Mutating a nanobody against a Methylococcales transcriptional regulator

The target was a transcriptional regulator from Methylococcales, possibly one domain of it: METLIPVSNDILDHYTKLCESVPLYPLHSEQDYDKAVVILNYLLDAGGANENHPLARLVDALGVFIGEYETHHEYLQ

The starting nanobody, numbered sequentially along its chain, was: QVQLQESGGGLVQAGDSLRLSCAASGRSIRDYAMGWFRQAPGKEREFVAASALRTLYADSVKGRFTISRNNAKNTVYLQMNSLKPEDTAVYYCVASSPLSLKGVPDPERYAYWGQGTQVTVSS

Backbone model:
């Protein structure tokens, strides 16, 4: 079966389900940022600190959104 | 729990460069905001630099100092270029969770502190 790159119900369901636990989207409030940081540290403790662990890529992905928030909110200092 | 050991301090002349190292043991530094503070005689501890997913520098050292880390060696570095007498201080390596830049200039953010290494810059 040839794979196109469409939005499907499976992709939507998996993304929606994952986002209930891990905010893989842009962060728009300090409250959401604080929650994202807590989740990042949970993922690191669950094995994501090891580069060979499957969660390491999830840690990297969530880290992108956290880092973008930090870049635009210099007063976090 | 993390233990931090600084090295690389010494006496240098103004304009020289120096590289500080901070060897961490006990846990991987990947989970931590890592940083450097310094304290000159008679002054309060001053934030120098922090590394998390990104880096942050105090204005007084920006462009001259570079923080970096090597997760494989569990080590954090502070490359100090164009040193000035005003940089004379005891330099402390620091670490704390979470892995973020929030609050990193505040010394009370950090649970773990090294013993410090003396940097002296003569004119």
């Amino acid at each position: 079966m040839e794979t196109l790159i469409p939005v499907s119900n499976d992709i939507l369901d998996h993304y929606t389900k994952l986002c209930e636990s891990v905010p893989l989207y842009p962060l728009h409030s300090e409250q959401d940022y604080d929650k994202a940081v807590v989740i990042l540290n949970y993922l690191l403790d669950a094995g994501g600190a090891n580069e060979n662990h499957p969660l390491a890529r999830l840690v990297d992905a969530l880290g992108v959104f956290i880092g973008e928030y930090e870049t635009h909110h210099e007063y976090l200092q | 729990q993390v233990q931090l050991q600084e090295s690389g301090g010494g006496l240098v002349q103004a304009g020289d460069s120096l590289r500080l190292s901070c060897a961490a043991s006990g846990r991987s530094i990947r989970d931590y905001a890592m940083g450097w503070f310094r304290q000159a005689p008679g002054k309060e501890r001053e934030f120098v630099a922090a590394s998390a997913l990104r880096t942050l520098y105090a204005d007084s050292v920006k462009g001259r100092f570079t923080i970096s880390r090597n997760n494989a060696k569990n080590t954090v570095y502070l490359q100090m270029n164009s040193l000035k007498p005003e940089d004379t201080a005891v330099y402390y390596c620091v670490a704390s969770s979470p892995l973020s830049l929030k609050g990193v200039p505040d010394p009370e953010r950090y649970a773990y502190w090294g013993q410090g290494t003396q940097v002296t810059v003569s004119s």

Every structure and binding outcome here was predicted by computation, with no measurement behind it.

Round 1. With P98Q+S100W, predicted binding was weaker than for the starting design. Both CDR3 residues had rested against the target's helical V37, and the variant could not be placed reliably. A polar glutamine or a bulky tryptophan may have fitted poorly beside that valine.

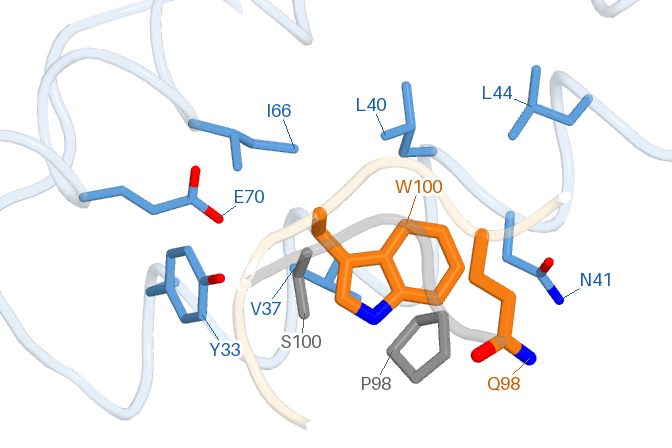
P98Q+S100W near target V37, L40 and N41, with old side chains gray, new ones orange and target residues blue. In every panel, a dashed line is a polar contact in that particular model; the description keeps to bonds found in a majority of the models.

Round 2. L101G+K102Y was predicted to diminish binding, and left the pose uncertain. In CDR3, L101 had leaned on target E70 and hydrogen-bonded to it through its backbone, while K102 formed salt bridges with target E30 and D34. Glycine removed a side chain and tyrosine a positive charge, and either loss could have mattered.

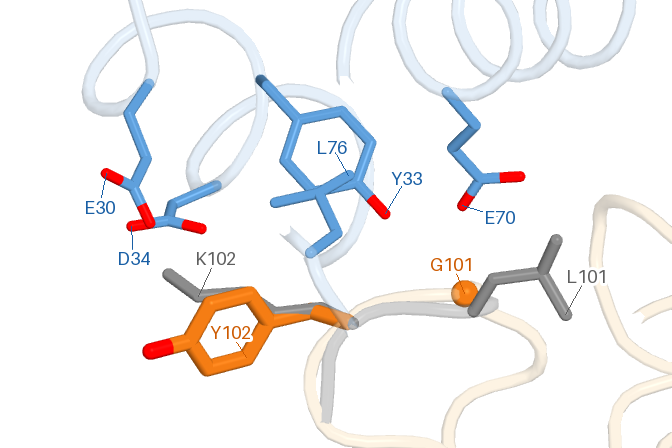
L101G+K102Y overlaid on the earlier pose, near target E30, D34 and E70.

Round 3. R54N increased predicted affinity and became the best design so far. This CDR2 arginine had lain against target G67 and hydrogen-bonded to T71. Asparagine instead hydrogen-bonded to the G67 backbone and to E70, suggesting that a short amide suited the exposed backbone of this helix.

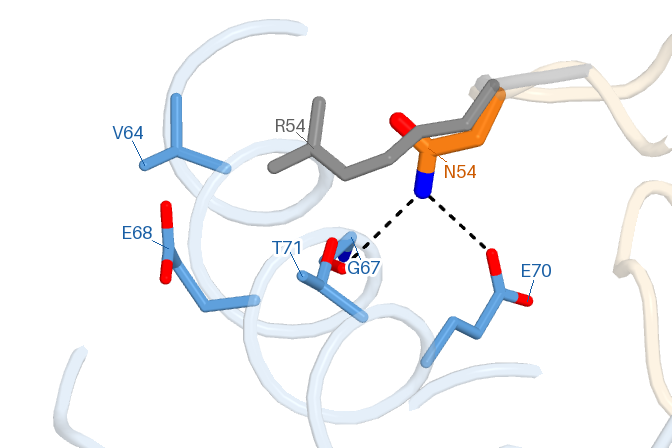
R54N near target G67, E70 and T71.

Round 4. Predicted affinity decreased with L53W, so leucine stayed. It had nestled from CDR2 against target G63 and I66, where glycine's missing side chain left room on the helix. The tryptophan variant had no dependable pose, so contacts could not explain the decline.

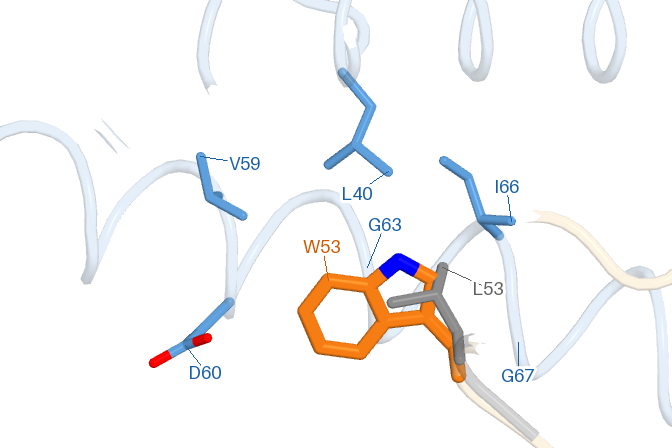
L53W near target L40, G63 and I66.

Round 5. L53A+L56S made predicted binding much weaker, with no clear placement. These CDR2 leucines had covered target G63 and I66, and the terminal Q77, respectively. Shrinking both probably gave up useful nonpolar surface.

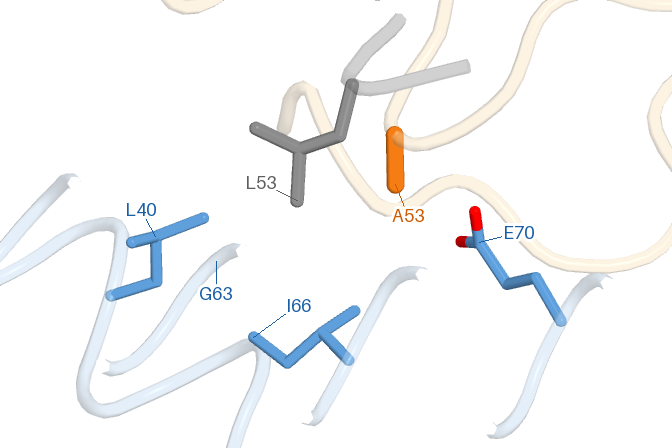
L53A overlaid on the earlier pose, near target L40, G63 and I66.

Round 6. R30V+L53M+N54Q+K102S was predicted to diminish binding sharply, and the pose was unresolved. Valine lacked the side chain with which CDR1's R30 had hydrogen-bonded to the target's A49 backbone, and serine lacked K102's charge. Methionine and glutamine also reshaped the CDR2 residues facing target G63 and G67, so no single cause stood out.

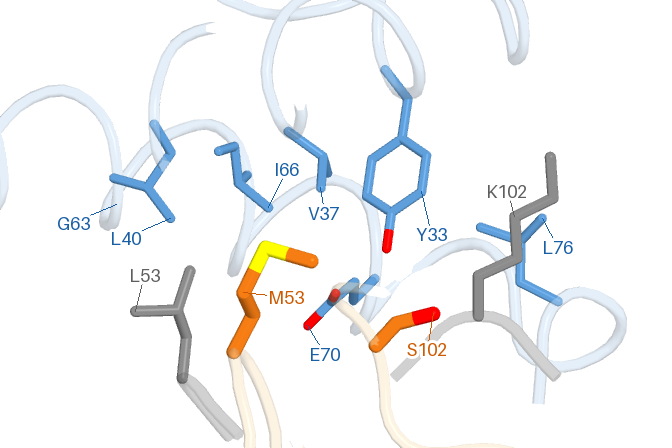
L53M+K102S overlaid on the earlier pose, near target Y33, G63, I66 and L76.

Round 7. For S97D, predicted affinity decreased steeply. This CDR3 serine had no lasting target contact and the variant gave no trustworthy pose, so contacts offered no explanation. Aspartate may have disturbed the loop or been repelled by the acidic target.

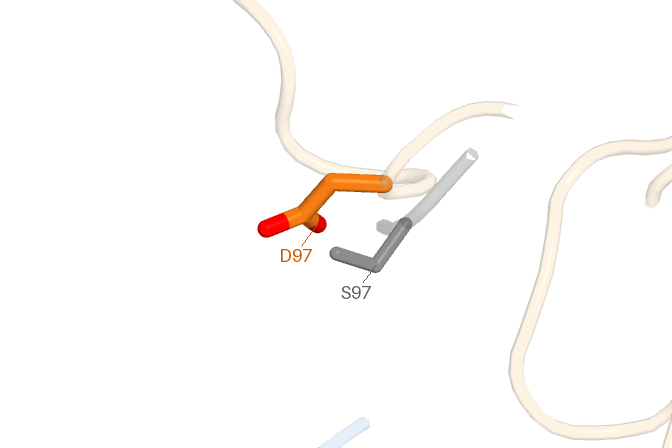
S97D overlaid on the earlier pose, with no target residue close enough to draw.

Round 8. Predicted binding was far weaker with A33S+P98M, which could not be positioned with confidence. A33 in CDR1 had made no consistent target contact, whereas P98 touched target V37. A hydroxyl at 33 or the loss of proline's rigidity might have altered the loops.

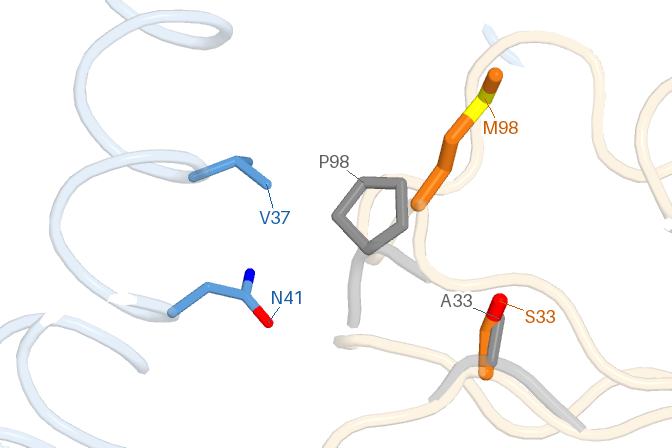
A33S+P98M overlaid on the earlier pose, near target V37 and N41.

Round 9. L99F+S100D+L101E+P105H greatly decreased predicted affinity and left the binding mode unclear. In the original CDR3, L99 met target L40 and L44, S100 met V37, L101 met E70, and P105 met Q77. New negative charges beside V37 and the acidic E70 were plausible culprits, though neither was tested alone.

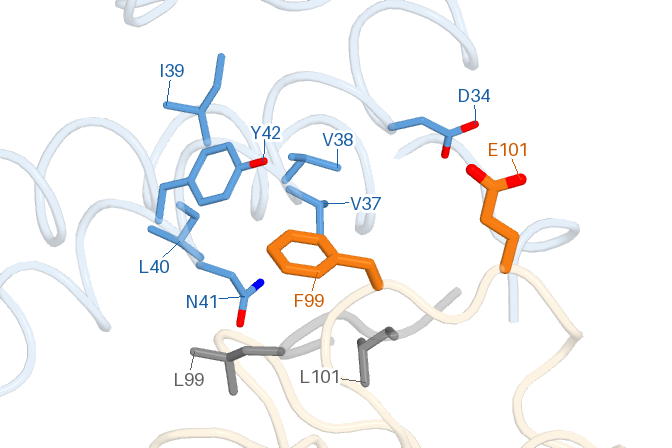
L99F+L101E overlaid on the earlier pose, near target D34, V37, L40 and N41.

Round 10. L56I+P105H was predicted to boost binding and replaced the best design so far. Isoleucine preserved the binder's contact with target Q77. Histidine also lay against Q77, but added hydrogen bonds to its backbone from both main chain and side chain. Proline has no donor for such bonds, which may explain the gain, although the isoleucine could have contributed.

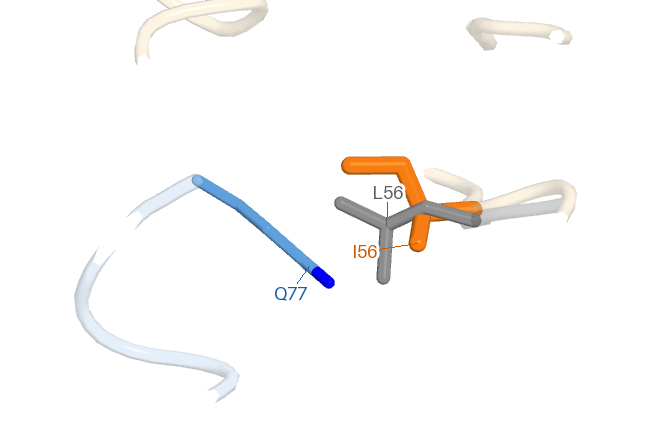
L56I beside target Q77.

Round 11. L53A on its own made predicted binding much weaker. Leucine had by now reached target L40 as well as G63 and I66, but alanine retained only G63. The binder's neighboring N54 also traded its hydrogen bond with target E70 for one with T71. Alanine appeared too small for this hydrophobic patch.

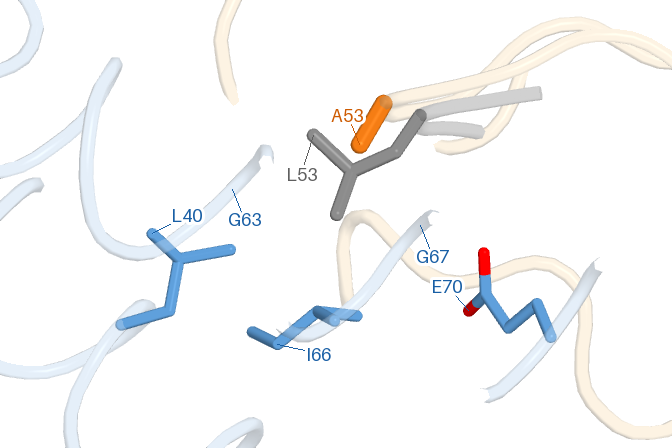
L53A near target L40, G63, I66 and E70.

Round 12. With V104T+H105L, predicted affinity decreased. Both CDR3 positions had hydrogen-bonded to the target's Q77 backbone, and neither replacement held a steady contact. The binder picked up contacts with target L44 and Y75, but L53 lost target L40 and L101 lost Q77. Releasing the target's tail probably outweighed those gains.

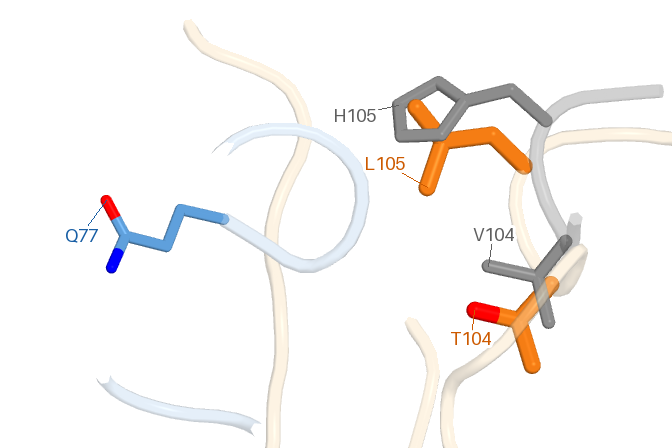
V104T+H105L beside target Q77.

Round 13. S97D, now tried on the design carrying L56I+P105H, was again predicted to diminish binding greatly. The serine only grazed target N41, and the variant's placement was uncertain. So light a contact hardly explained the drop, pointing instead to charge or loop shape.

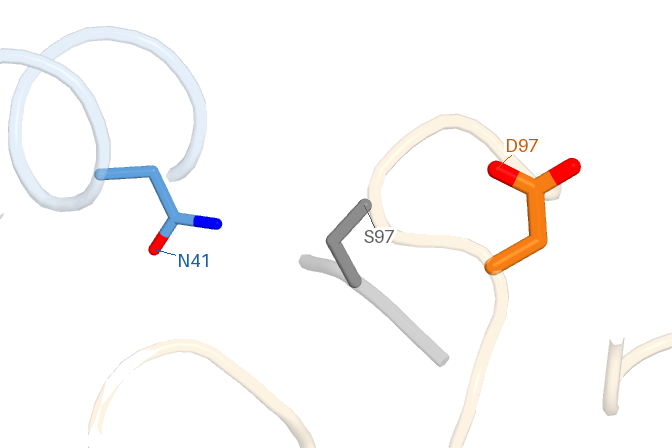
S97D overlaid on the earlier pose, near target N41.

Round 14. Predicted binding was stronger with D31G+L53W+P98I+V104A, which became the best design so far. Glycine removed a CDR1 negative charge near target D45. Tryptophan kept leucine's contacts and extended to target V59 and D60. I98 only brushed target V37 and N41, while A104 retained the backbone bond to Q77. The binder's R30 gained hydrogen bonds to the target's G48 and A56 backbones, although R27 lost its salt bridge with target D45. Less repulsion and broader packing may both have helped, but L53W alone had lowered predicted affinity in round 4, so any benefit from it seemed to depend on other mutations.

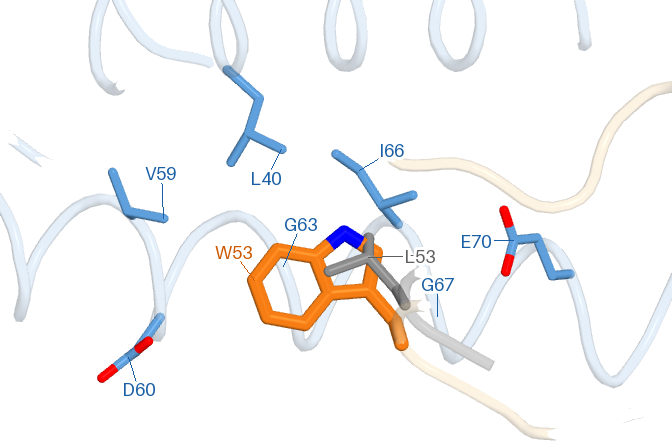
L53W near target L40, V59, D60, G63 and I66.

Round 15. N54P+L99N was predicted to diminish binding severely, and no reliable pose emerged. Proline could not supply asparagine's hydrogen bonds to target G67 and E70. At 99, a polar amide replaced the leucine that had covered target L40, probably a poor match for that nonpolar surface.

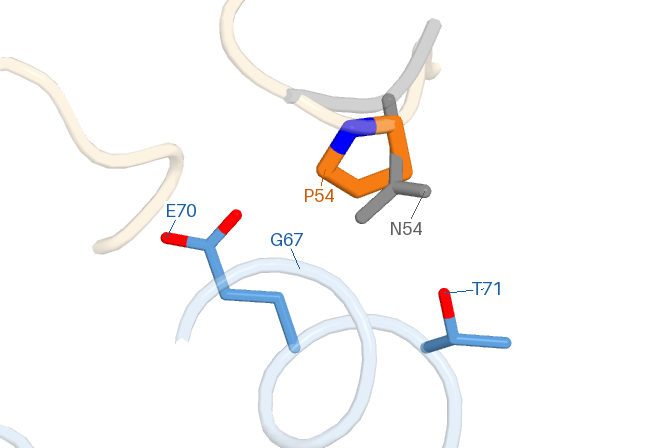
N54P near target G67, E70 and T71.

Round 16. Predicted affinity decreased sharply with W53Y+A104T. Tyrosine still met target L40, G63 and I66, but no longer reached V59 or D60. As in round 12, T104 lacked the backbone bond to target Q77, and the binder's I56 lost Q77 too. Either the smaller ring or the loosened tail could have been responsible.

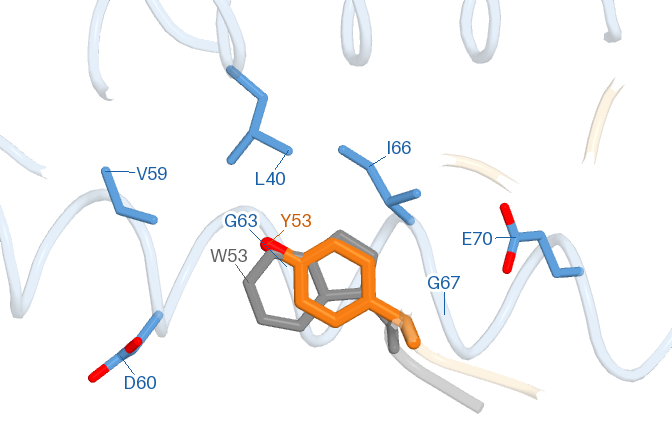
W53Y near target L40, V59, D60, G63 and I66.

Round 17. N54R+S97R+I98Y+H105T left predicted binding far weaker and the pose in doubt. It reversed round 3's mutation, removed the histidine that held target Q77, and put bulky side chains where the binder had only skimmed target V37 and N41. Lost hydrogen bonds and crowding were both possible causes.

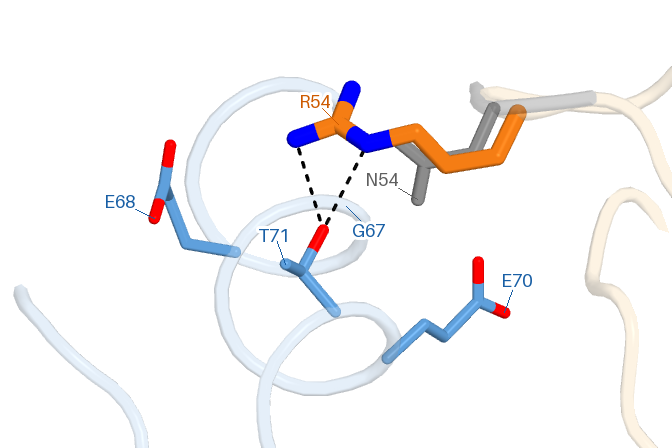
N54R near target G67, E70 and T71.

The best design overall came from round 14 and carried D31G+L53W+R54N+L56I+P98I+V104A+P105H. It had a confidently modelled interface and much stronger predicted binding than the start.

Its sequence was: QVQLQESGGGLVQAGDSLRLSCAASGRSIRGYAMGWFRQAPGKEREFVAASAWNTIYADSVKGRFTISRNNAKNTVYLQMNSLKPEDTAVYYCVASSILSLKGAHDPERYAYWGQGTQVTVSS

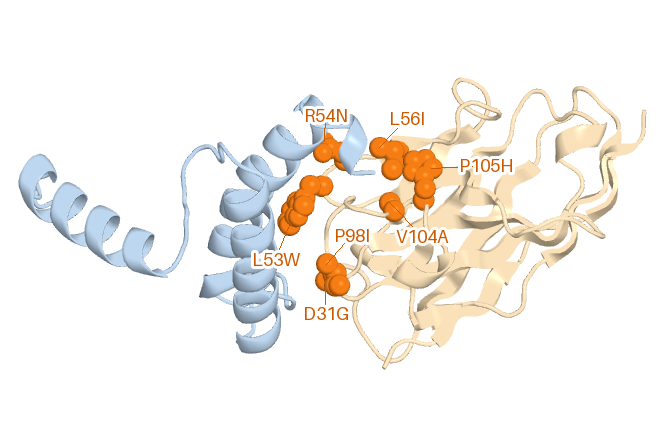
The final complex, with the target pale blue, the binder pale orange and side chains changed from the start as orange spheres.

Against this target, the predictions favored a sizeable hydrophobic side chain at binder position 53, over target L40, G63 and I66, with tryptophan succeeding only alongside other mutations. They favored asparagine at 54 for hydrogen bonds to target G67 and E70. The target's tail, L76 and Q77, was held by the backbone of binder G103 and A104, together with H105 and I56.

The best design also kept positive charges at binder R30, facing target D60 and the G48–A49 loop, and K102, facing target E30 and D34. Leucines at 99 and 101 and a small serine at 100 covered target L40, E70 and V37, respectively, though these residues were only ever mutated in combination. The clearest things to avoid were alanine at 53 and aspartate at 97. More tentatively, the predictions disfavored threonine at 104, acidic residues facing the target's acidic groups, and the loss of K102's charge.